Mutational analysis of a minibinder against Brugia malayi peroxiredoxin 1

The target is the thioredoxin domain of peroxiredoxin 1, a peroxide-reducing enzyme from the parasitic nematode Brugia malayi. The site consists of a short helix and neighboring loops with several exposed aromatic side chains. All structures and effects on binding described here are computed estimates, not measurements.

Target sequence: LGPKNKAPDFSGTAVVNGDFKTISMKDYKGKWLILFFYPLDFTFVCPTEITAFSDRCAEFQKLNTELIACSCDSHFSHLAWIQTPRSEVGGLGDMKIPVLADFNKDIANAFGVLDHETGISYRGLFLIDPSGEIRHSLVNDLSVGRSVDEAFRTLKAFQF

Starting binder, 90 residues: VSLRAFARQLQIMLRAMQLAHEHGEPELEDHAFDSALRQMKEVSRDNPQMRRATEQIERAYRENLGNRRRFLEEMQRIIDDFIRRYVLNQ

The two are predicted to dock like this:
Amino acid sequence: LGPKNKAPDFSGTAVVNGDFKTISMKDYKGKWLILFFYPLDFTFVCPTEITAFSDRCAEFQKLNTELIACSCDSHFSHLAWIQTPRSEVGGLGDMKIPVLADFNKDIANAFGVLDHETGISYRGLFLIDPSGEIRHSLVNDLSVGRSVDEAFRTLKAFQF
Amino acid sequence: VSLRAFARQLQIMLRAMQLAHEHGEPELEDHAFDSALRQMKEVSRDNPQMRRATEQIERAYRENLGNRRRFLEEMQRIIDDFIRRYVLNQ
């Protein structure tokens, strides 16, 4: 799944400001959307990439762009992780962007980032324009998918 | 993976299961444990202290089928003991 393809529809429960909320693709019609996948909540990987996107979400919002973090963990796993302070080992802390739960794995599967052997997602990032088309995607490249600056530059390039 | 990081991971996983239990979502409670157990087994593969804790948690699950509250209490006790033995004594 790549550029110029219609993004798969999705709907699911996310943690938004500490509460559970259903979010879907239709909520983002008319806006740019960066949907990014990470493999697992709270297992051994510093959440720096995820928190960096959250910390800088206002920069994207000024460009009519929203961000969603997603994994195949349950919304309860997301909430427990968010409730663990960022200052603690393995904690995530408060998030300024939704953390979407793809517990049934349908979203990761539709976006082509589900590892069927393990049931977890690969790292992936999808830039989706206001009409719902994927304009840019990165899958399995850990070094590129970690840069908020690169995502921001790419967004500006496609908007202009 | 450090013993402290493993213990923290167990604590967060227990909290997720407690939240699912409090919200009355038994299917998610079972799926949360299955996901947690797979993660614990992978992490503990090459570490005897972690493997023993994982086996204790799995046994507690099997022994408390039909009594989710008791399983969660047993899991909390196993985690607390792991922390006391291997994390706080460093």
């Amino acid at each position: 799944l790549g550029p110029k393809n219609k993004a798969p529809d999705f709907s699911g429960t996310a943690v938004v400001n500490g509460d559970f909320k259903t979010i879907s693709m239709k909520d983002y019609k008319g806006k740019w959307l960066i949907l990014f996948f990470y493999p697992l909540d709270f297992t051994f990987v510093c959440p720096t990439e995820i928190t960096a996107f959250s910390d800088r979400c206002a920069e994207f919002q000024k460009l009519n762009t929203e961000l969603i973090a997603c994994s195949c963990d349950s919304h309860f796993s997301h909430l427990a992780w968010i409730q663990t302070p960022r200052s603690e080992v393995g904690g995530l802390g408060d998030m300024k962007i939704p953390v979407l739960a793809d517990f049934n794995k349908d979203i990761a599967n539709a976006f082509g980032v589900l590892d069927h052997e393990t049931g977890i997602s690969y790292r992936g990032l999808f830039l989706i324009d206001p009409s719902g088309e994927i304009r840019h995607s990165l899958v399995n490249d850990l070094s590129v998918g970690r840069s908020v600056d690169e995502a921001f530059r790419t967004l500006k390039a496609f908007q202009f | 993976v450090s013993l402290r990081a493993f213990a923290r991971q167990l604590q967060i996983m227990l909290r997720a299961m407690q939240l699912a239990h409090e919200h009355g979502e038994p299917e998610l409670e079972d799926h949360a444990f299955d996901s947690a157990l797979r993660q614990m087994k992978e992490v503990s593969r090459d570490n005897p202290q972690m493997r023993r804790a994982t086996e204790q948690i799995e046994r507690a699950y099997r022994e408390n089928l039909g009594n989710r509250r008791r399983f969660l209490e047993e899991m909390q006790r196993i985690i607390d003991d792991f922390i006391r033995r291997y994390v706080l004594n460093q």

In the starting model, the binder's first helix runs from target F44 and F42 past A80 to F76, and its second helix meets target F103 and F44. Each step mutates the best design so far, called the template, and is compared with it.

Step 1, H23W, is expected to reduce affinity. Binder H23, late in the first helix, rests against target F76. With tryptophan the complex has no reliable model, so any explanation is tentative, but the larger ring may not fit. The template is unchanged.

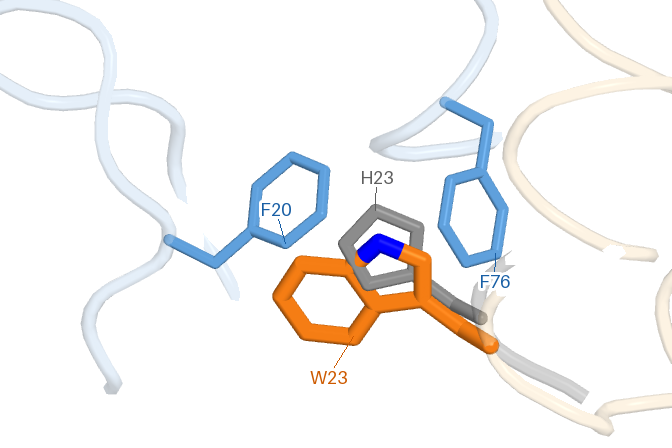
H23W near target F20 and F76, with the old side chain in gray, the new one in orange and target residues in blue. These views use one predicted model apiece and draw its polar contacts as dashes; the description keeps to bonds found in a majority of the models.

In step 2, A16V+L28F is predicted to bind more weakly. Binder A16 in the first helix lies against target S77, and L28 in the second meets target F76 and F103. Both mutations add bulk and could crowd the interface, but the mutant cannot be placed with confidence and their effects are inseparable. Neither is kept.

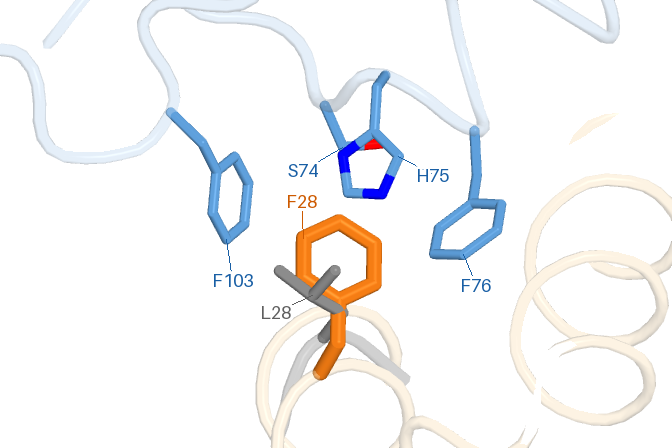
L28F beside target S74, H75, F76 and F103.

Step 3, Q39F, is expected to reduce affinity and is dropped. Binder Q39, in the second helix, only grazes the target loop from L40 to T43. No dependable binding mode emerges with phenylalanine, which may be too rigid for a space bordered by polar groups.

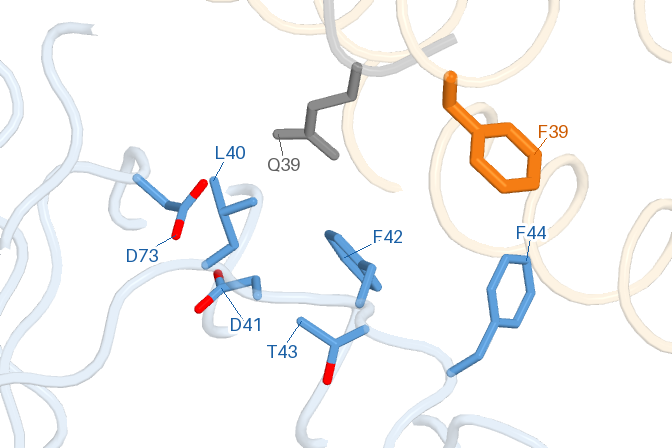
Q39F beside target L40, D41, F42, T43, F44 and D73.

Step 4, S35R, is expected to enhance affinity greatly. The serine in the second helix scarcely reaches target D73, whereas arginine extends to lie against target L40. Binder E29 also gains a hydrogen bond to target S74, while binder H31 leaves target F103. Arginine plausibly suits this spot because its long stem can cover a leucine while its positive tip sits near an aspartate. This design becomes the template.

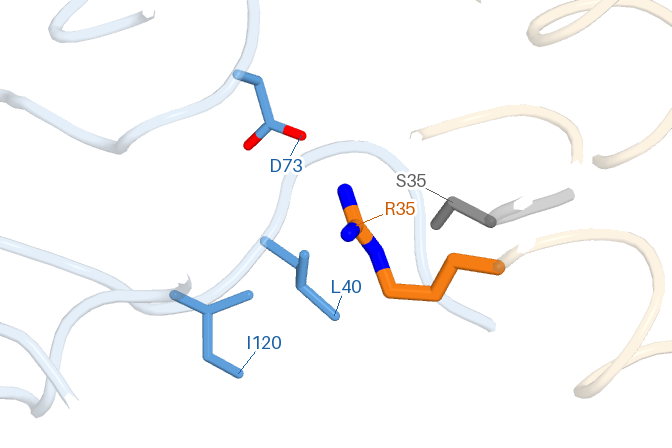
S35R with target L40, D73 and I120, the old binder superimposed on the new pose.

In step 5, Q9N+A32D is predicted to bind far more weakly. In the template, binder Q9 in the first helix hydrogen-bonds to the backbone of target F42 and touches F42, T43 and F44, while A32 in the second helix has no stable contact. The mutant's placement is uncertain, and this pair alone cannot distinguish the shorter amide from the added charge. Both are discarded.

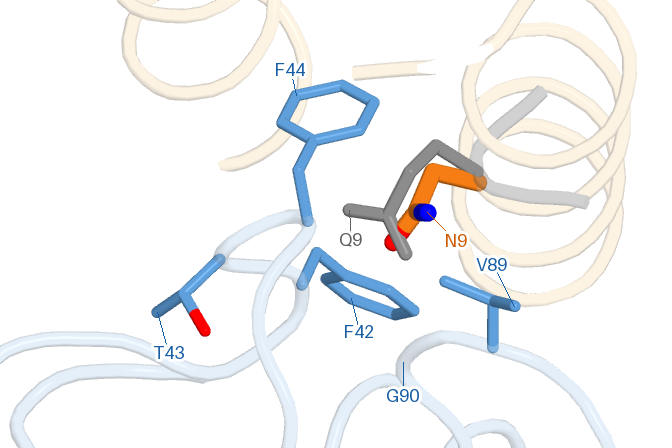
Q9N among target F42, T43, F44, V89 and G90.

Step 6, Q9K+H23F, is expected to reduce affinity sharply and is not retained. Lysine keeps the backbone hydrogen bond but loses target T43, and phenylalanine meets target F20 and F76 just as the template's histidine does. Elsewhere, binder M13 loses target F42, and binder R35 leaves target L40 and lies close to target K105. Lost packing and repulsion between like charges may explain the result, though neither mutation can be singled out.

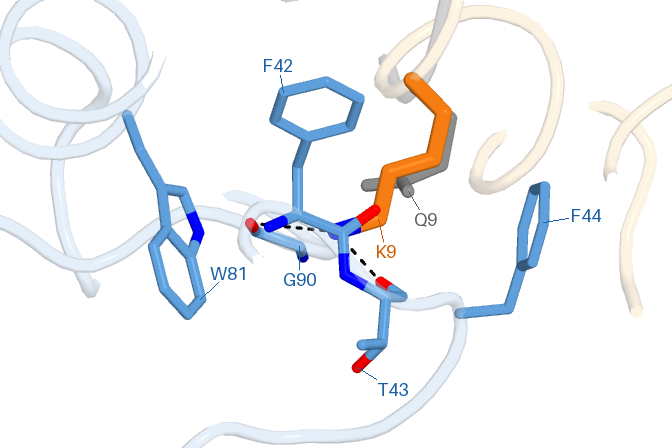
Q9K among target F42, T43, F44, W81 and G90.

For step 7, H31Y, the prediction is weaker binding. Binder H31 in the second helix has no lasting contact in the template, and tyrosine reaches target F103. The contacts do not explain the outcome, which shows that an added aromatic contact need not help. The template stands.

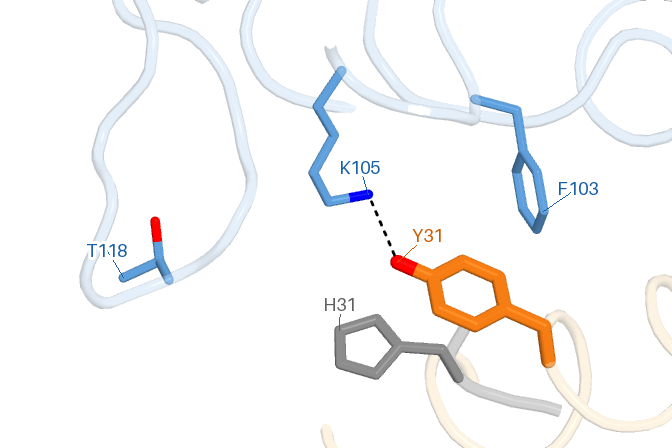
H31Y near target F103, K105 and T118.

Step 8, I12R+E29L, is predicted to bind much more weakly and is set aside. Binder I12 in the first helix sits among target F42, A80, W81 and T84, and E29 in the second hydrogen-bonds to target S74. The mutant gives no trustworthy complex. Placing a charge in a largely nonpolar pocket and removing a hydrogen-bond acceptor are both plausible causes.

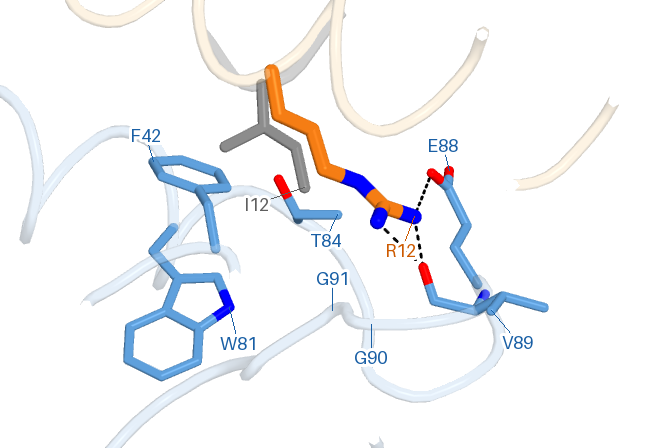
I12R among target F42, W81, T84, E88, V89, G90 and G91.

In step 9, L19A+L28M is expected to reduce affinity. Binder L19 in the first helix covers target F76, L79 and A80, of which alanine retains only F76. Methionine keeps the contacts of L28 with target F76 and F103 and adds H75. Binder R15 loses target A80 and moves its hydrogen bond from target Q83 to T84. Reduced coverage of the target helix is a likely cause, although the mutations are not tested separately. Neither carries forward.

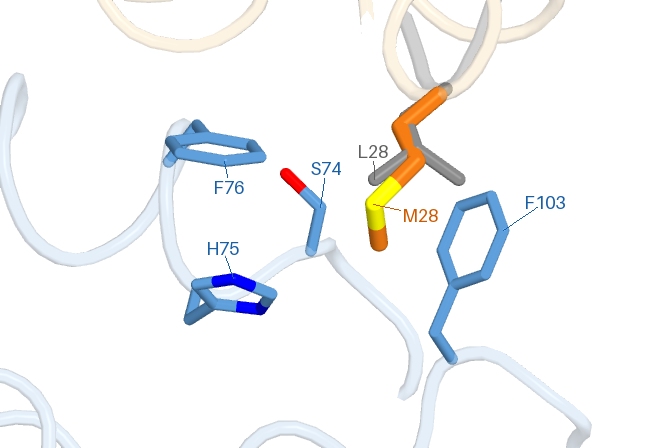
L28M beside target S74, H75, F76 and F103.

Step 10, A32D, is expected to reduce affinity severely and is rejected. The alanine makes no persistent target contact, yet with aspartate the complex is no longer reliably modelled. This mutation could therefore account for step 5 without any harm from Q9N. The contacts offer no explanation, though aspartate is generally less favorable than alanine within a helix.

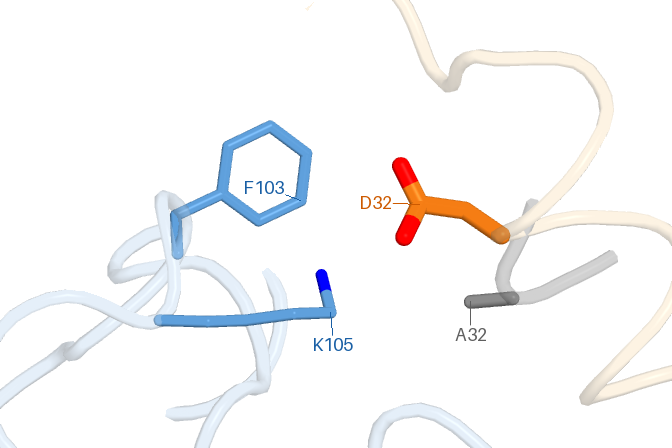
A32D near target F103 and K105.

With H23V in step 11, the binder is predicted to bind far more weakly. The template's histidine touches target F20 and F76, and the valine mutant has no convincing pose. Together with steps 1 and 6, this suggests that the position favors histidine's particular size and polarity over more hydrophobic side chains, whether larger or smaller. H23 stays.

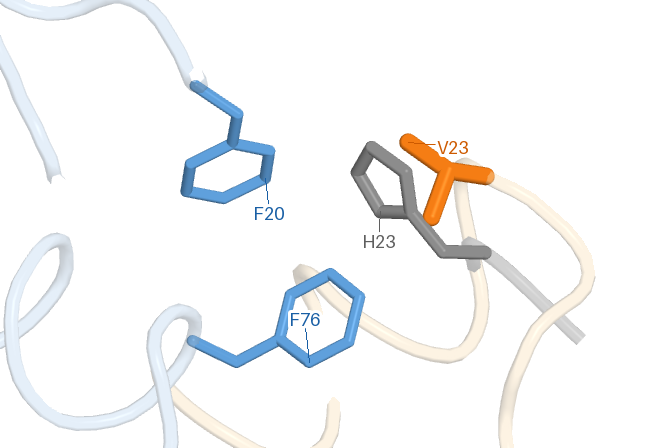
H23V beside target F20 and F76.

Step 12, V1L, is expected to reduce affinity substantially. Both residues, at the binder's N-terminus, lean on target F44, but the mutant loses the contact between binder M13 and target F42. A small shift of the first helix may be involved, though the contacts hardly explain so large an effect. V1 is retained.

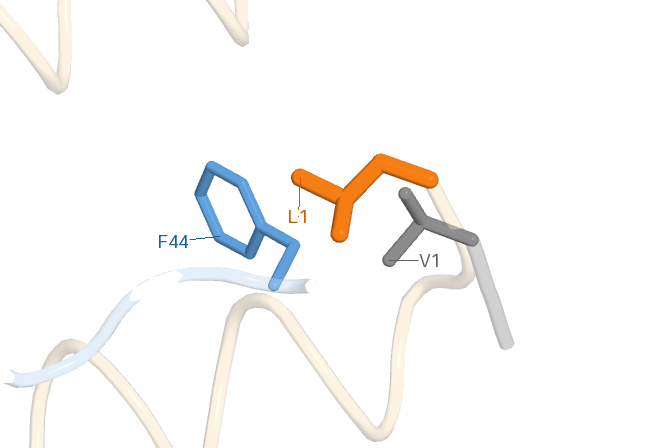
V1L beside target F44.

In step 13, R8K+L19I is predicted to bind much more weakly. Both changes in the first helix are conservative: lysine preserves the salt bridge to target E88, and isoleucine keeps target F76, L79 and A80 while adding F20. Binder H31 also regains target F103. However, binder Q9 loses its backbone hydrogen bond to target F42, and binder R35 leaves target L40. These more distant losses may outweigh the gains, and the pair is dropped.

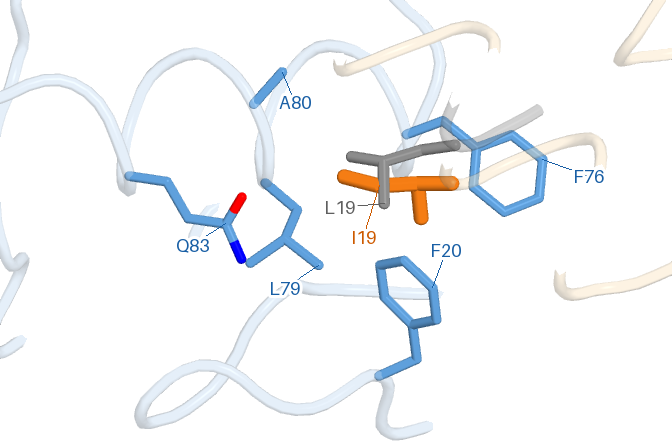
L19I among target F20, F76, L79, A80 and Q83.

Step 14, R4Y, is expected to reduce affinity markedly, leaving the template as it is. Binder R4, early in the first helix, has no regular partner, whereas tyrosine touches target V89. Binder H31 meets target F103, but binder E29 loses its hydrogen bond to target S74 and binder R35 lies near the like charge of target K105. The new peripheral packing seems to come at the expense of polar interactions on the second helix.

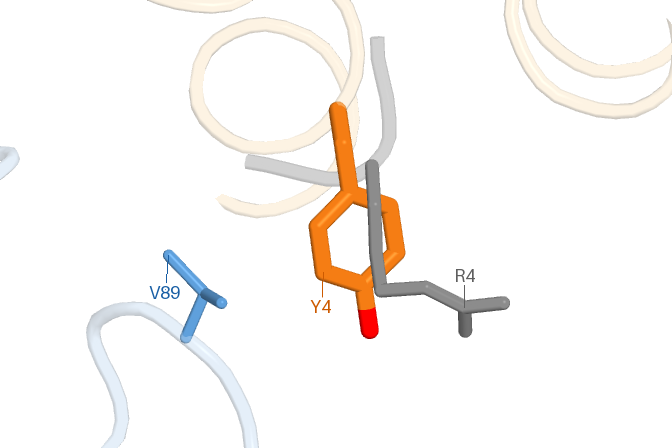
R4Y beside target V89.

Step 15, Q9N+I12M, is expected to enhance affinity. Asparagine keeps the hydrogen bond to the backbone of target F42 and the contact with F44, while giving up packing against F42 and T43. Methionine retains target F42, W81 and T84 and exchanges A80 for G90. Its flexible, unbranched chain may fit this pocket better than isoleucine, but the gain can only be assigned to the pair. This design becomes the template.

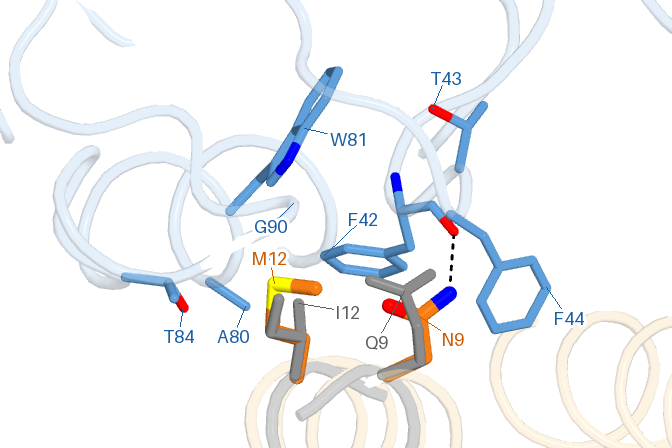
I12M and Q9N among target F42, T43, F44, A80, W81, T84 and G90.

In step 16, H31Y+A32D is predicted to bind more weakly and is not adopted. Neither position holds a steady target contact before or after mutation. Binder N9 loses its backbone hydrogen bond to target F42 and binder H23 loses target F20, suggesting an indirect effect on how the helices sit. The direction agrees with the separate mutations in steps 7 and 10.

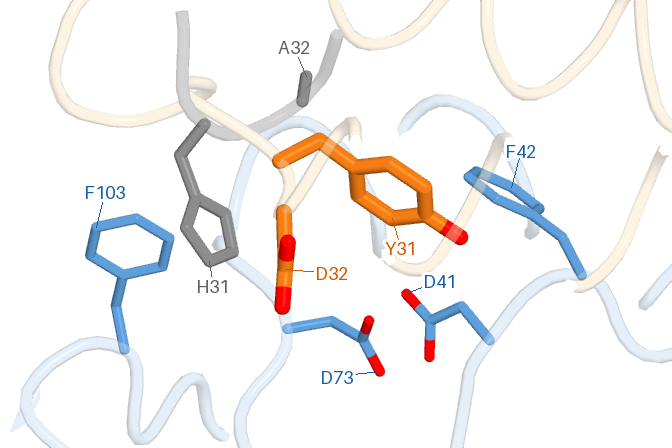
H31Y and A32D near target D41, F42, D73 and F103.

The best design is that of step 15, carrying Q9N+I12M+S35R, and it is predicted to bind far more tightly than the starting binder. Its interface is modelled with confidence and includes a salt bridge between binder R35 and target D73.

Final sequence: VSLRAFARNLQMMLRAMQLAHEHGEPELEDHAFDRALRQMKEVSRDNPQMRRATEQIERAYRENLGNRRRFLEEMQRIIDDFIRRYVLNQ

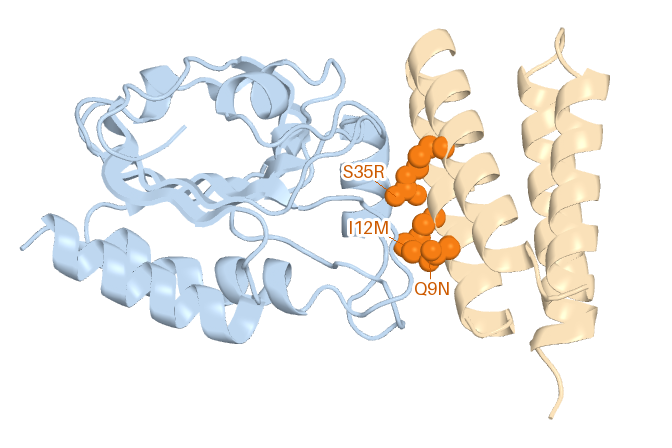
The whole final complex, with the target in pale blue, the binder in pale orange and side chains that differ from the start as orange spheres.

For this target, the predictions favor nonpolar coverage of the aromatic surface, framed by well-placed polar groups. Around target F42, W81 and F44, they favor methionine at binder position 12 paired with asparagine at 9, which bonds to the target backbone, supported by M13, V1 and V43. Around target F76, they favor leucines at binder positions 19 and 28, histidine at 23 and small residues at 16 and 20. Arginine at binder position 35, reaching target L40 and D73, gives the clearest predicted gain from a single mutation. Binder R8 and R15 supply further polar links to target E88 and Q83.

The predictions disfavor aspartate at binder position 32, leucine at 1, hydrophobic replacements for H23, new aromatic rings at 4, 31 and 39, and, less certainly, a charge at 12. Added peripheral contacts are not expected to compensate for disturbing binder R35 or the hydrogen bond to the backbone of target F42.